# Tuning a minibinder against a Bacillota metallopeptidase family protein

The target, a metallopeptidase family protein from unclassified Bacillota, possibly a single domain: MKIDEFSDYVVYVSEKEIPPILLRDLNMGIHVSPKRLEDNEEKDYYIMGEYIQDELGNQVVLYYGSFQYFLEDEPLNIWHKEIMDTIKHELIHHIEAMAGQEDLSFQEDIEVLNRKKSKQKKSRN

The starting binder, 78 residues long: NGLNKKEIEEFLQKAEATQQKFFDMAKEDGASPERTKRLMLFLLKMFFDQVDALIASEEQKFEAKQKLLKKMKEILAQ

The predicted pose of the binder on its target:
Amino acid sequence: MKIDEFSDYVVYVSEKEIPPILLRDLNMGIHVSPKRLEDNEEKDYYIMGEYIQDELGNQVVLYYGSFQYFLEDEPLNIWHKEIMDTIKHELIHHIEAMAGQEDLSFQEDIEVLNRKKSKQKKSRN
Amino acid sequence: NGLNKKEIEEFLQKAEATQQKFFDMAKEDGASPERTKRLMLFLLKMFFDQVDALIASEEQKFEAKQKLLKKMKEILAQ
Repeated sequence: MKIDEFSDYVVYVSEKEIPPILLRDLNMGIHVSPKRLEDNEEKDYYIMGEYIQDELGNQVVLYYGSFQYFLEDEPLNIWHKEIMDTIKHELIHHIEAMAGQEDLSFQEDIEVLNRKKSKQKKSRN
Repeated sequence: NGLNKKEIEEFLQKAEATQQKFFDMAKEDGASPERTKRLMLFLLKMFFDQVDALIASEEQKFEAKQKLLKKMKEILAQ
């Protein structure tokens, strides 16, 4: 897969396959880097994507050079699956990071909803 | 102001489909049942924020939130 085709598929996935709510607060979006990024600690392991959170905001970066090295001449359906899986993996990190900033007010909202439901069950008697 | 009854139904159908898709994403990524539950609860919070922003009637807000909570519980019981 050429880098331009790769980038077009990333845009396609983000616009057509990912529910918009999962991209909430990903203010810097999903980007494609041409780099092949080797893992610092594990030799011959390559980083396919990263979730980055800093003072500028939240972004996902996919490393095209890592995909090219790993996938080589694999058919497009294999490339598409790896791109999709990488985006999904990094978005799980994004949602988990946002969830780690959650306060206790939401748990109280859930408890109120449950209490009203219990009263409805008692009224059947 | 706010969504009408048909638009609320469409919003809820899309939201419930998203809850299922996100659950499937977390499982495919190898998340534990406990981690998956925490992620699903945060997704529910994000949908509650949308309900509060999009729906004007307090009664319709409460009903929408109840449906979303029920759907999440059904998904987690799979």

The site is largely helical. On the target, Pro19, Ile21, Leu22, Ile92 and Ile95 offer nonpolar surface, bordered by Arg24, Lys88, His89 and Glu96. Another nonpolar stretch runs along target Phe106, Ile110 and Leu113. The binder meets this surface with three helices.

All structures and binding outcomes here are computed, not measured. Each mutant is compared with its parent, the best design up to that point.

## 1. Q20E+K21Y+A26L

In the binder's first helix, Gln20 has no stable target contact, Lys21 rests on target Pro19 and hydrogen-bonds to the Glu17 backbone, and Ala26 grazes target Ile92. The mutant is predicted to outperform the parent by far, and replaces it.

Tyr21 gives up the hydrogen bond but spreads across target Ile18, Pro19, Leu22 and Lys88. Leu26 settles against target Ile92, while Glu20 remains uninvolved. Burying more nonpolar surface probably helps, though no single change can be credited.

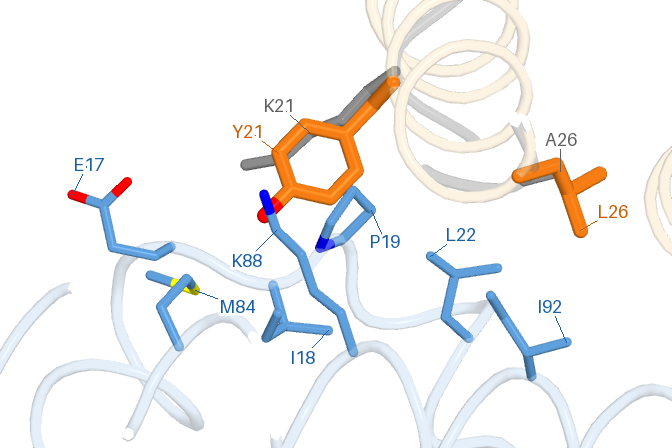
K21Y and A26L near target Glu17, Pro19, Leu22, Lys88 and Ile92, with old side chains gray, new ones orange and target residues blue. Dashes in these pictures mark polar contacts in a single prediction; the discussion ignores those that don't recur across predictions.

## 2. L26W+F42W

Binder Leu26 contacts target Ile92, and Phe42, in the second helix, covers target Ile95, Met98 and Ala99. Carrying both tryptophans, the binder forms a far weaker predicted interaction than the parent.

No reliable bound arrangement emerges, so there are no new contacts to interpret. Two bulky rings may be more than these closely fitted positions can hold.

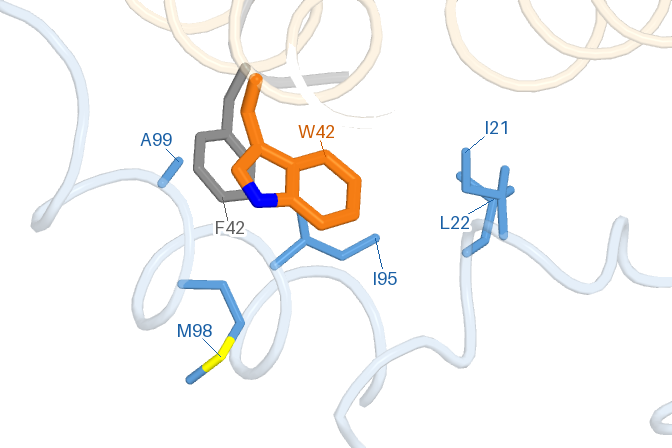
F42W beside target Ile95, Met98 and Ala99.

## 3. L41M+F48W

Binder Leu41 only brushes target Phe106, whereas Phe48 lies along target Phe106, Ile110 and Leu113. Grafting these changes onto the parent leaves its modeled grip about the same, and the parent stays.

Neither new residue holds a stable contact, and binder Leu44 and Phe62 lose their packing too. The contacts do not explain the tolerance, though this stretch may contribute less than its nonpolar character suggests.

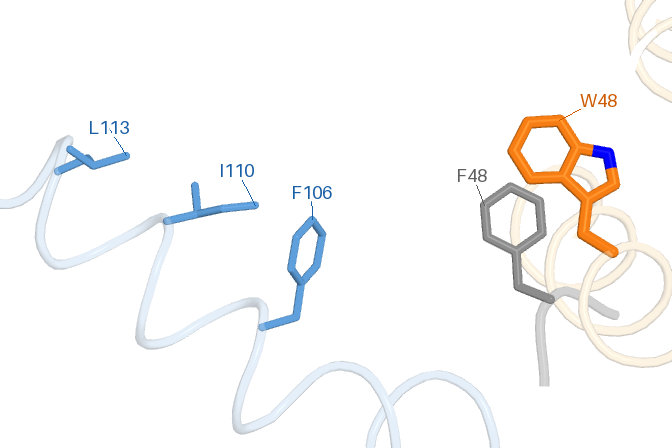
F48W with target Phe106, Ile110 and Leu113.

## 4. Y21K+F42I

Binder Tyr21 spans target Ile18, Pro19, Leu22 and Lys88, and Phe42 sits on target Ile95, Met98 and Ala99. On this prediction, the pair would make binding essentially no different, so neither is kept.

Lys21 recovers its hydrogen bond to the target Glu17 backbone. Ile42 retains target Ile95 and Ala99, and binder Leu39 and Met46 also close on Ile95, perhaps compensating for the missing ring. Tyr21 appears dispensable, at least in this combination.

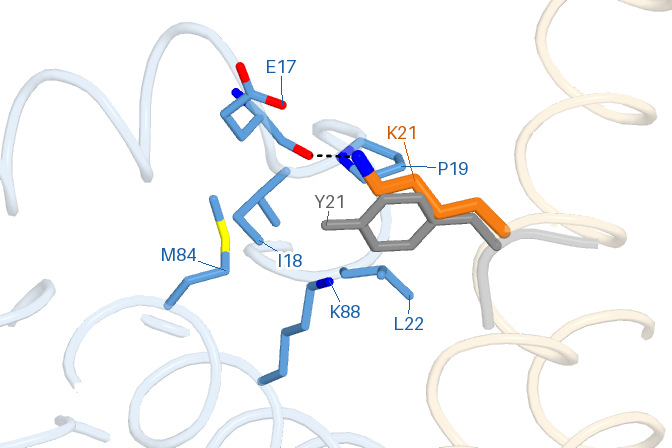
Y21K near target Glu17, Ile18, Pro19, Leu22 and Lys88.

## 5. F42L+F47G

Both phenylalanines belong to the binder's second helix, Phe42 facing target Ile95, Met98 and Ala99, and Phe47 facing target Ile21. Modeled together, the changes appear to impair binding.

Leu42 keeps only target Ala99, and Gly47 hardly reaches target Ile21. Nonpolar coverage shrinks at both places, and glycine's flexibility may also destabilize the helix.

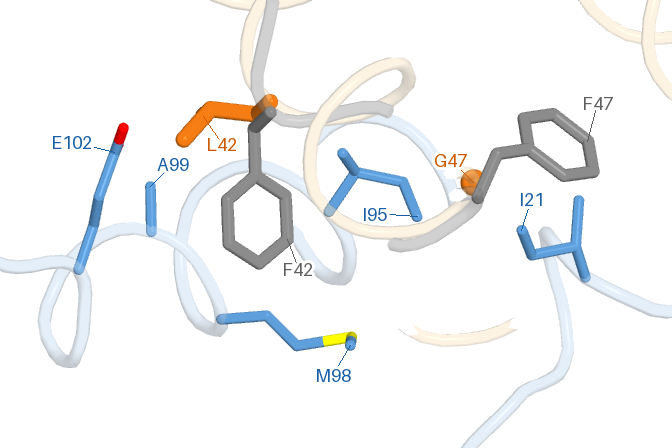
F42L and F47G with target Ile21, Ile95, Met98 and Ala99.

## 6. F22Y+F42L

Binder Phe22 nestles against target Leu22 and Ile95, the latter shared with Phe42, which also covers target Met98 and Ala99. The binder bearing these changes is predicted to underperform the parent.

Tyr22 keeps the same partners but brings a hydroxyl into nonpolar surroundings. Leu42 contacts target Glu96, Ala99 and Gln101 instead of Ile95 and Met98. Both Leu42 mutants leave Ile95, which Ile42 retained, so side-chain shape may matter, although neither isolates the leucine.

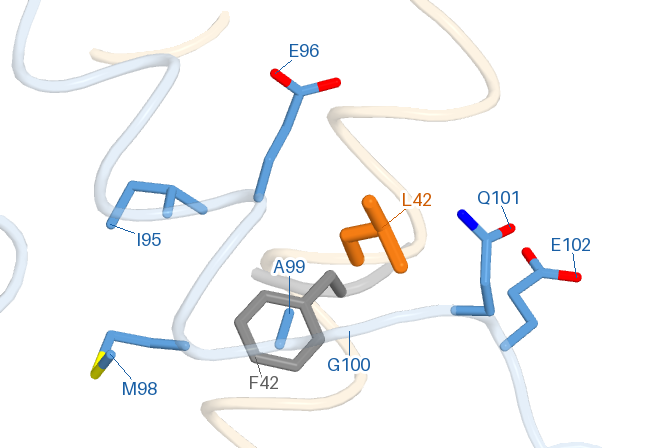
F42L near target Ile95, Glu96, Met98, Ala99 and Gln101.

## 7. A31V+D49E

Ala31, in a binder loop, has no lasting target contact, and Asp49, in the second helix, now only skims target Arg24. With these changes, the computed interaction is stronger, and the mutant becomes the parent.

Val31 reaches target Ile92, and Glu49 forms a salt bridge with target Arg24, plausibly helped by its extra methylene. Binder Met25 shifts from target Leu22 toward Ile92, and Leu39 regains Ile95. Both packing and charge pairing could contribute.

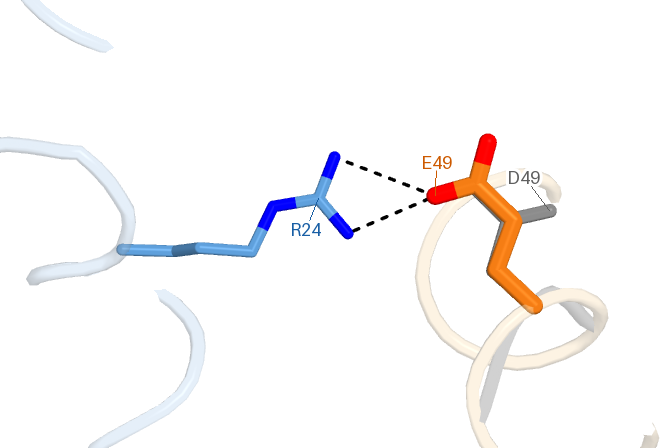
D49E and target Arg24, with the old binder superimposed on the new pose.

## 8. E28Y+D29N+R35W

Binder Glu28 pairs with target Lys88 but sits near the like-charged Asp85. Asp29 hydrogen-bonds to target His89 and touches Ile92, while Arg35 pairs with target Glu96. Introducing all three changes greatly loosens the predicted grip.

Tyr28 hydrogen-bonds to target Lys81 and Asp85, Asn29 keeps only target Ile92, and Trp35 leans on target Glu96. The new contacts apparently cannot replace the lost salt bridges and the bond to His89.

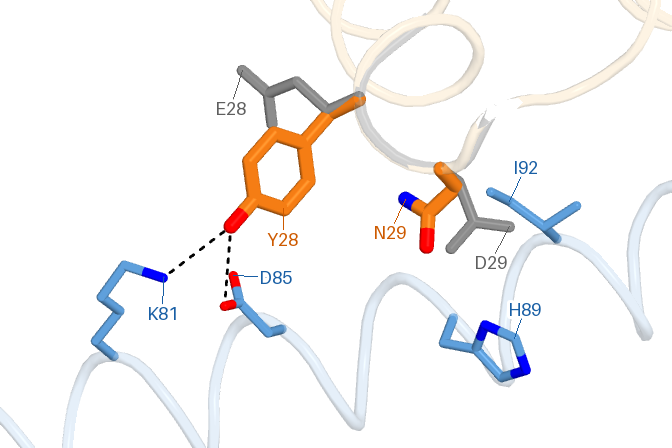
D29N and E28Y near target Lys81, Asp85, His89 and Ile92, with the old binder overlaid on the new pose.

## 9. Y21P+L43M

Binder Tyr21 lies over target Pro19, Leu22 and Lys88, and Leu43 meets target Ile21. By this prediction, the changes would make binding much weaker.

Met43 still meets target Ile21, but Pro21 has no stable contact. Proline is the likelier culprit: it lacks the backbone hydrogen a helix needs, and may distort the binder's first helix.

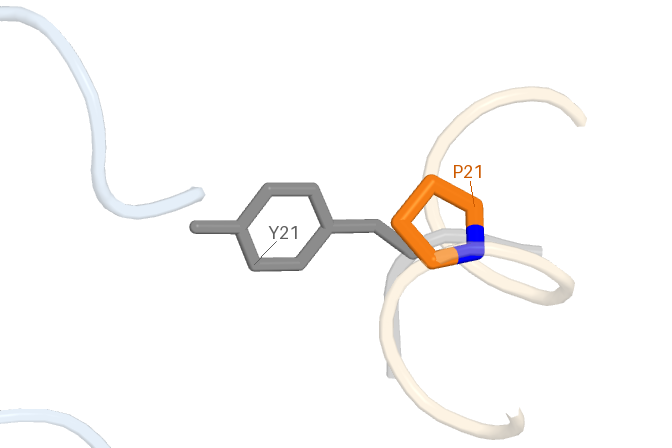
Y21P, with the old binder overlaid on the new pose and no target residues drawn.

## 10. K37E+F47L

In the binder's second helix, Lys37 has no consistent target partner, and Phe47 rests on target Ile21. In the model, this pair appears to enhance binding, and both changes carry forward.

Leu47 preserves the Ile21 contact, Glu37 remains uninvolved, and binder Lys73 regains a hydrogen bond to target Asn114. Leucine may fit more comfortably, or the charge reversal may act indirectly. The contacts leave the cause open.

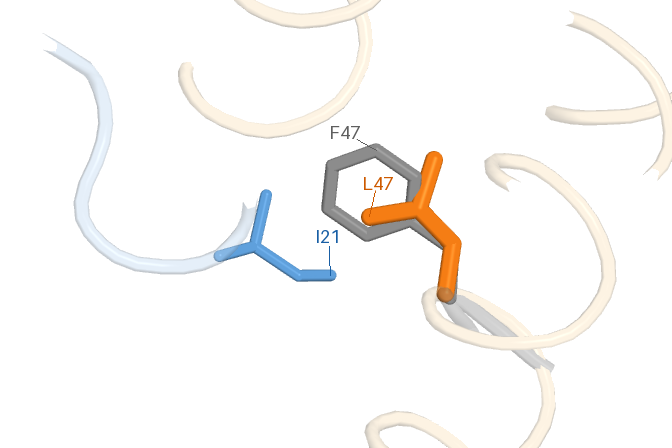
F47L against target Ile21, with the old binder superimposed on the new pose.

## 11. F42W+L44F+Q50V

Along the binder's second helix, Phe42 covers target Ile95, Met98 and Ala99, Leu44 touches target Phe106, and Gln50 touches target Ile21. The mutant is expected to bind less well than the parent.

Trp42 keeps the same partners, and Phe44 extends to target Ile110, but Val50 nearly loses target Ile21. Binder Phe48 comes off target Phe106 and Ile110, and Lys73 releases Asn114. The larger rings may displace their neighbors rather than add useful packing.

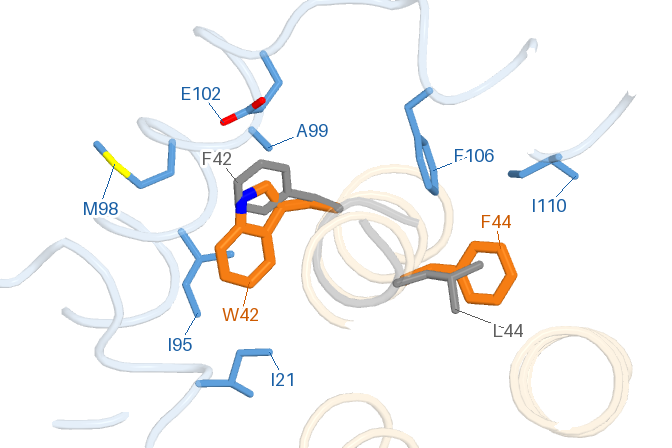
F42W and L44F with target Ile95, Met98, Ala99, Phe106 and Ile110.

## 12. T18V+Q50E

Binder Thr18 sits against target Pro19, and Gln50 against target Ile21. Carrying these changes, the binder forms a predicted interaction that roughly matches the parent's, and the parent is retained.

Val18, similar in shape to threonine, keeps its contact. Glu50 holds target Ile21 and adds a salt bridge to Arg24, while binder Lys73 loses target Asn114. Since binder Glu49 already pairs with Arg24, another acid may add little.

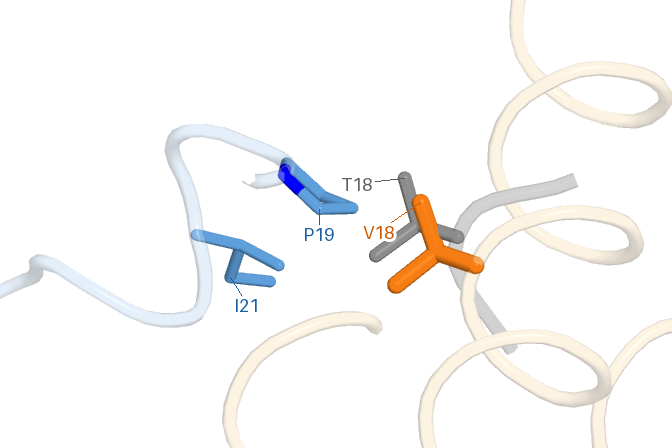
T18V near target Pro19 and Ile21.

## 13. M46L+K73R

Binder Met46 lies against target Ile21 and Arg24. Lys73, in the third helix, hydrogen-bonds to target Asn114 near the like-charged Lys117. Placing these changes on the parent weakens its computed hold.

Leu46 keeps the same partners, whereas Arg73 only grazes target Ile110 and Asn114. That hydrogen bond also vanished in mutant 12 without a penalty, so branched leucine may fit less well than flexible methionine. The contacts cannot settle this.

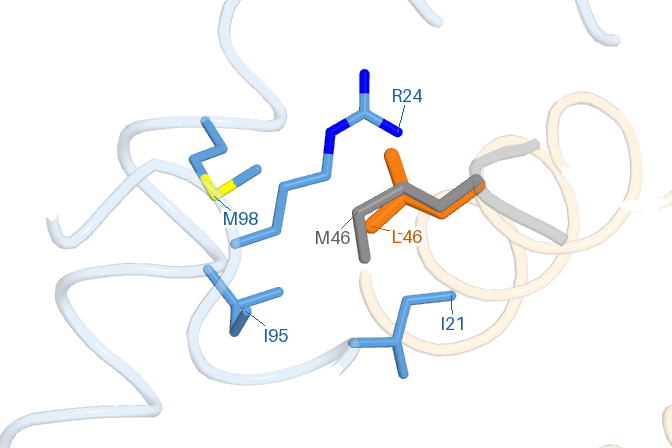
M46L among target Ile21, Arg24, Ile95 and Met98.

## 14. D29N+F62E

Binder Asp29 hydrogen-bonds to target His89 and touches Ile92, while Phe62, in the third helix, rests on target Leu113 and Lys116. On this prediction, the changes would make little difference to binding, and they are not adopted.

Asn29 keeps the bond to target His89 this time, and Glu62 trades packing for a salt bridge with target Lys116. Position 29 thus seems not to need a charge, which points toward E28Y or R35W in mutant 8.

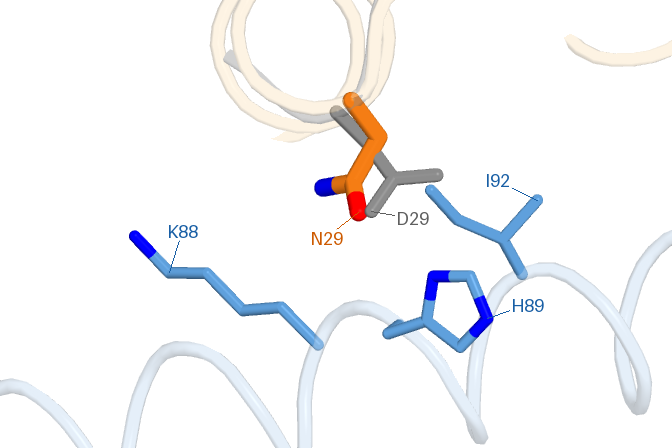
D29N beside target Lys88, His89 and Ile92.

## 15. F22K+Q50N

Binder Phe22 fits against target Leu22 and Ile95, and Gln50 borders target Ile21. When modeled, the pair appears to impair binding severely.

The complex has no trustworthy predicted arrangement. Putting a charge between nonpolar residues is the more plausible cause, since lysine would shed water without finding a partner, but the shorter Asn50 may contribute.

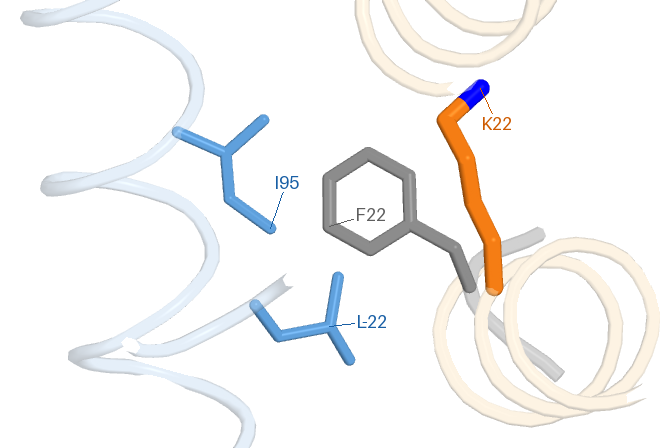
F22K with target Leu22 and Ile95.

## 16. L39N+K73L

Binder Leu39 contacts target Ile95 and Glu96, and Lys73 hydrogen-bonds to target Asn114. The mutant is predicted to perform like the parent, which stays in place.

Asn39 leaves target Ile95 but hydrogen-bonds to Glu96, possibly an even trade. Leu73 has no stable contact, again suggesting that the bond to target Asn114 is optional, though removing a positive charge near target Lys117 could offset its loss.

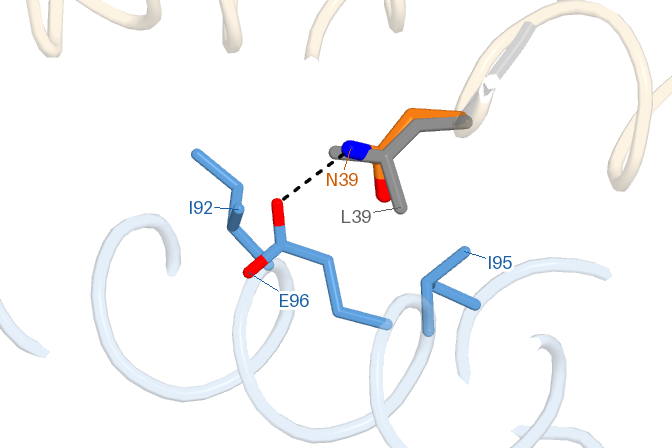
L39N near target Ile92, Ile95 and Glu96, with the old binder overlaid on the new pose.

## 17. T18L+M25Q

In the binder's first helix, Thr18 touches target Pro19, and Met25 stretches across target Lys88, Leu91 and Ile92. With these changes, the modeled interaction is far weaker than the parent's.

Leu18 adds target Ile21 and Leu22, but Gln25 keeps only target Lys88. Binder Glu28 loses its salt bridge, and Val31 and Phe42 leave target Ile92 and Ile95, respectively. A polar amide probably suits this nonpolar patch poorly, although the larger Leu18 could also shift the helix.

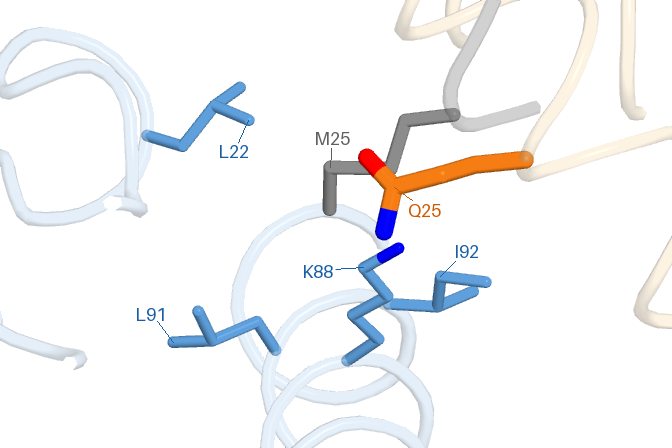
M25Q near target Leu22, Lys88, Leu91 and Ile92.

## 18. F42R+L44P

Binder Phe42 covers target Ile95, Met98 and Ala99, and Leu44 contacts target Phe106. Grafting this pair onto the parent sharply loosens its predicted grip.

Arg42 retains only target Ala99, Pro44 has no stable contact, and binder Met25 and Val31 come away from target Ile92. A charge on nonpolar surface and a proline within a helix could each cause such disruption.

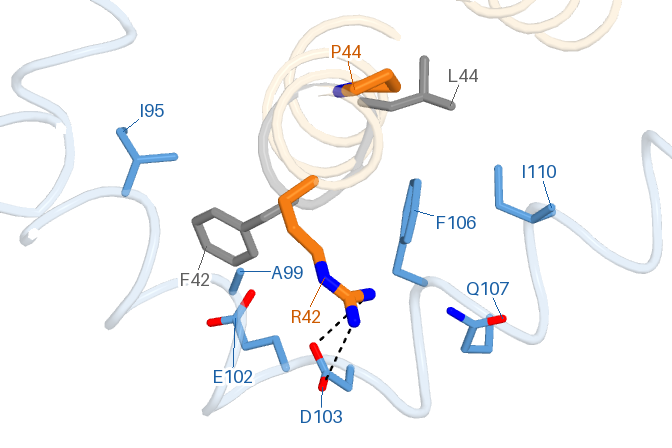
F42R and L44P near target Ile95, Ala99, Glu102 and Phe106.

## The resulting design

The best design is mutant 10, which carries Q20E+K21Y+A26L+A31V+K37E+F47L+D49E. It has a confidently modeled interface and is predicted to bind far better than the starting binder.

Its sequence: NGLNKKEIEEFLQKAEATQEYFFDMLKEDGVSPERTERLMLFLLKMLFEQVDALIASEEQKFEAKQKLLKKMKEILAQ

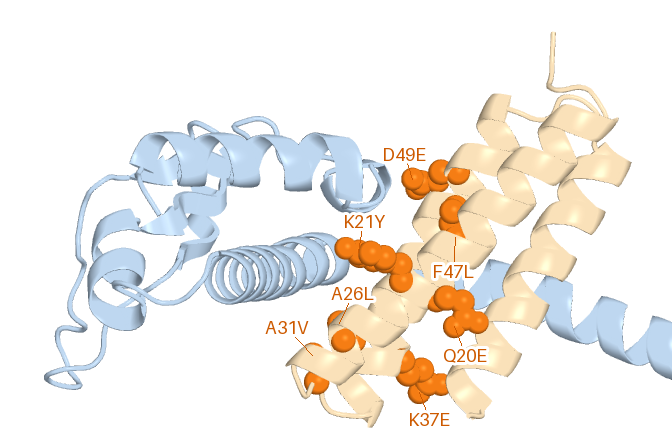
The final complex, with the target pale blue, the binder pale orange and side chains that differ from the start as orange spheres.

## What this target wants

The predictions favor nonpolar coverage of target Leu22, Leu91, Ile92 and Ile95, supplied by binder Phe22, Met25, Leu26, Val31 and Phe42. Isoleucine appears acceptable at binder position 42, whereas mutants with leucine, tryptophan or arginine there fare worse. Around target Ile21, they favor medium-sized nonpolar side chains such as binder Leu43, Met46 and Leu47.

At the edges, the favored pattern is complementary polarity: binder Glu49 for target Arg24, Glu28 for Lys88, Arg35 and Arg38 for Glu96, and a hydrogen-bonding residue at position 29 for His89. Binder positions 39, 48, 62 and 73 look more forgiving, and position 21 accepts tyrosine or lysine.

The predictions argue against proline or glycine within the contacting helices, polar or charged residues at binder positions 22 and 25, and several bulky rings added at once. Because every mutant combines changes, these preferences for individual positions remain inferences.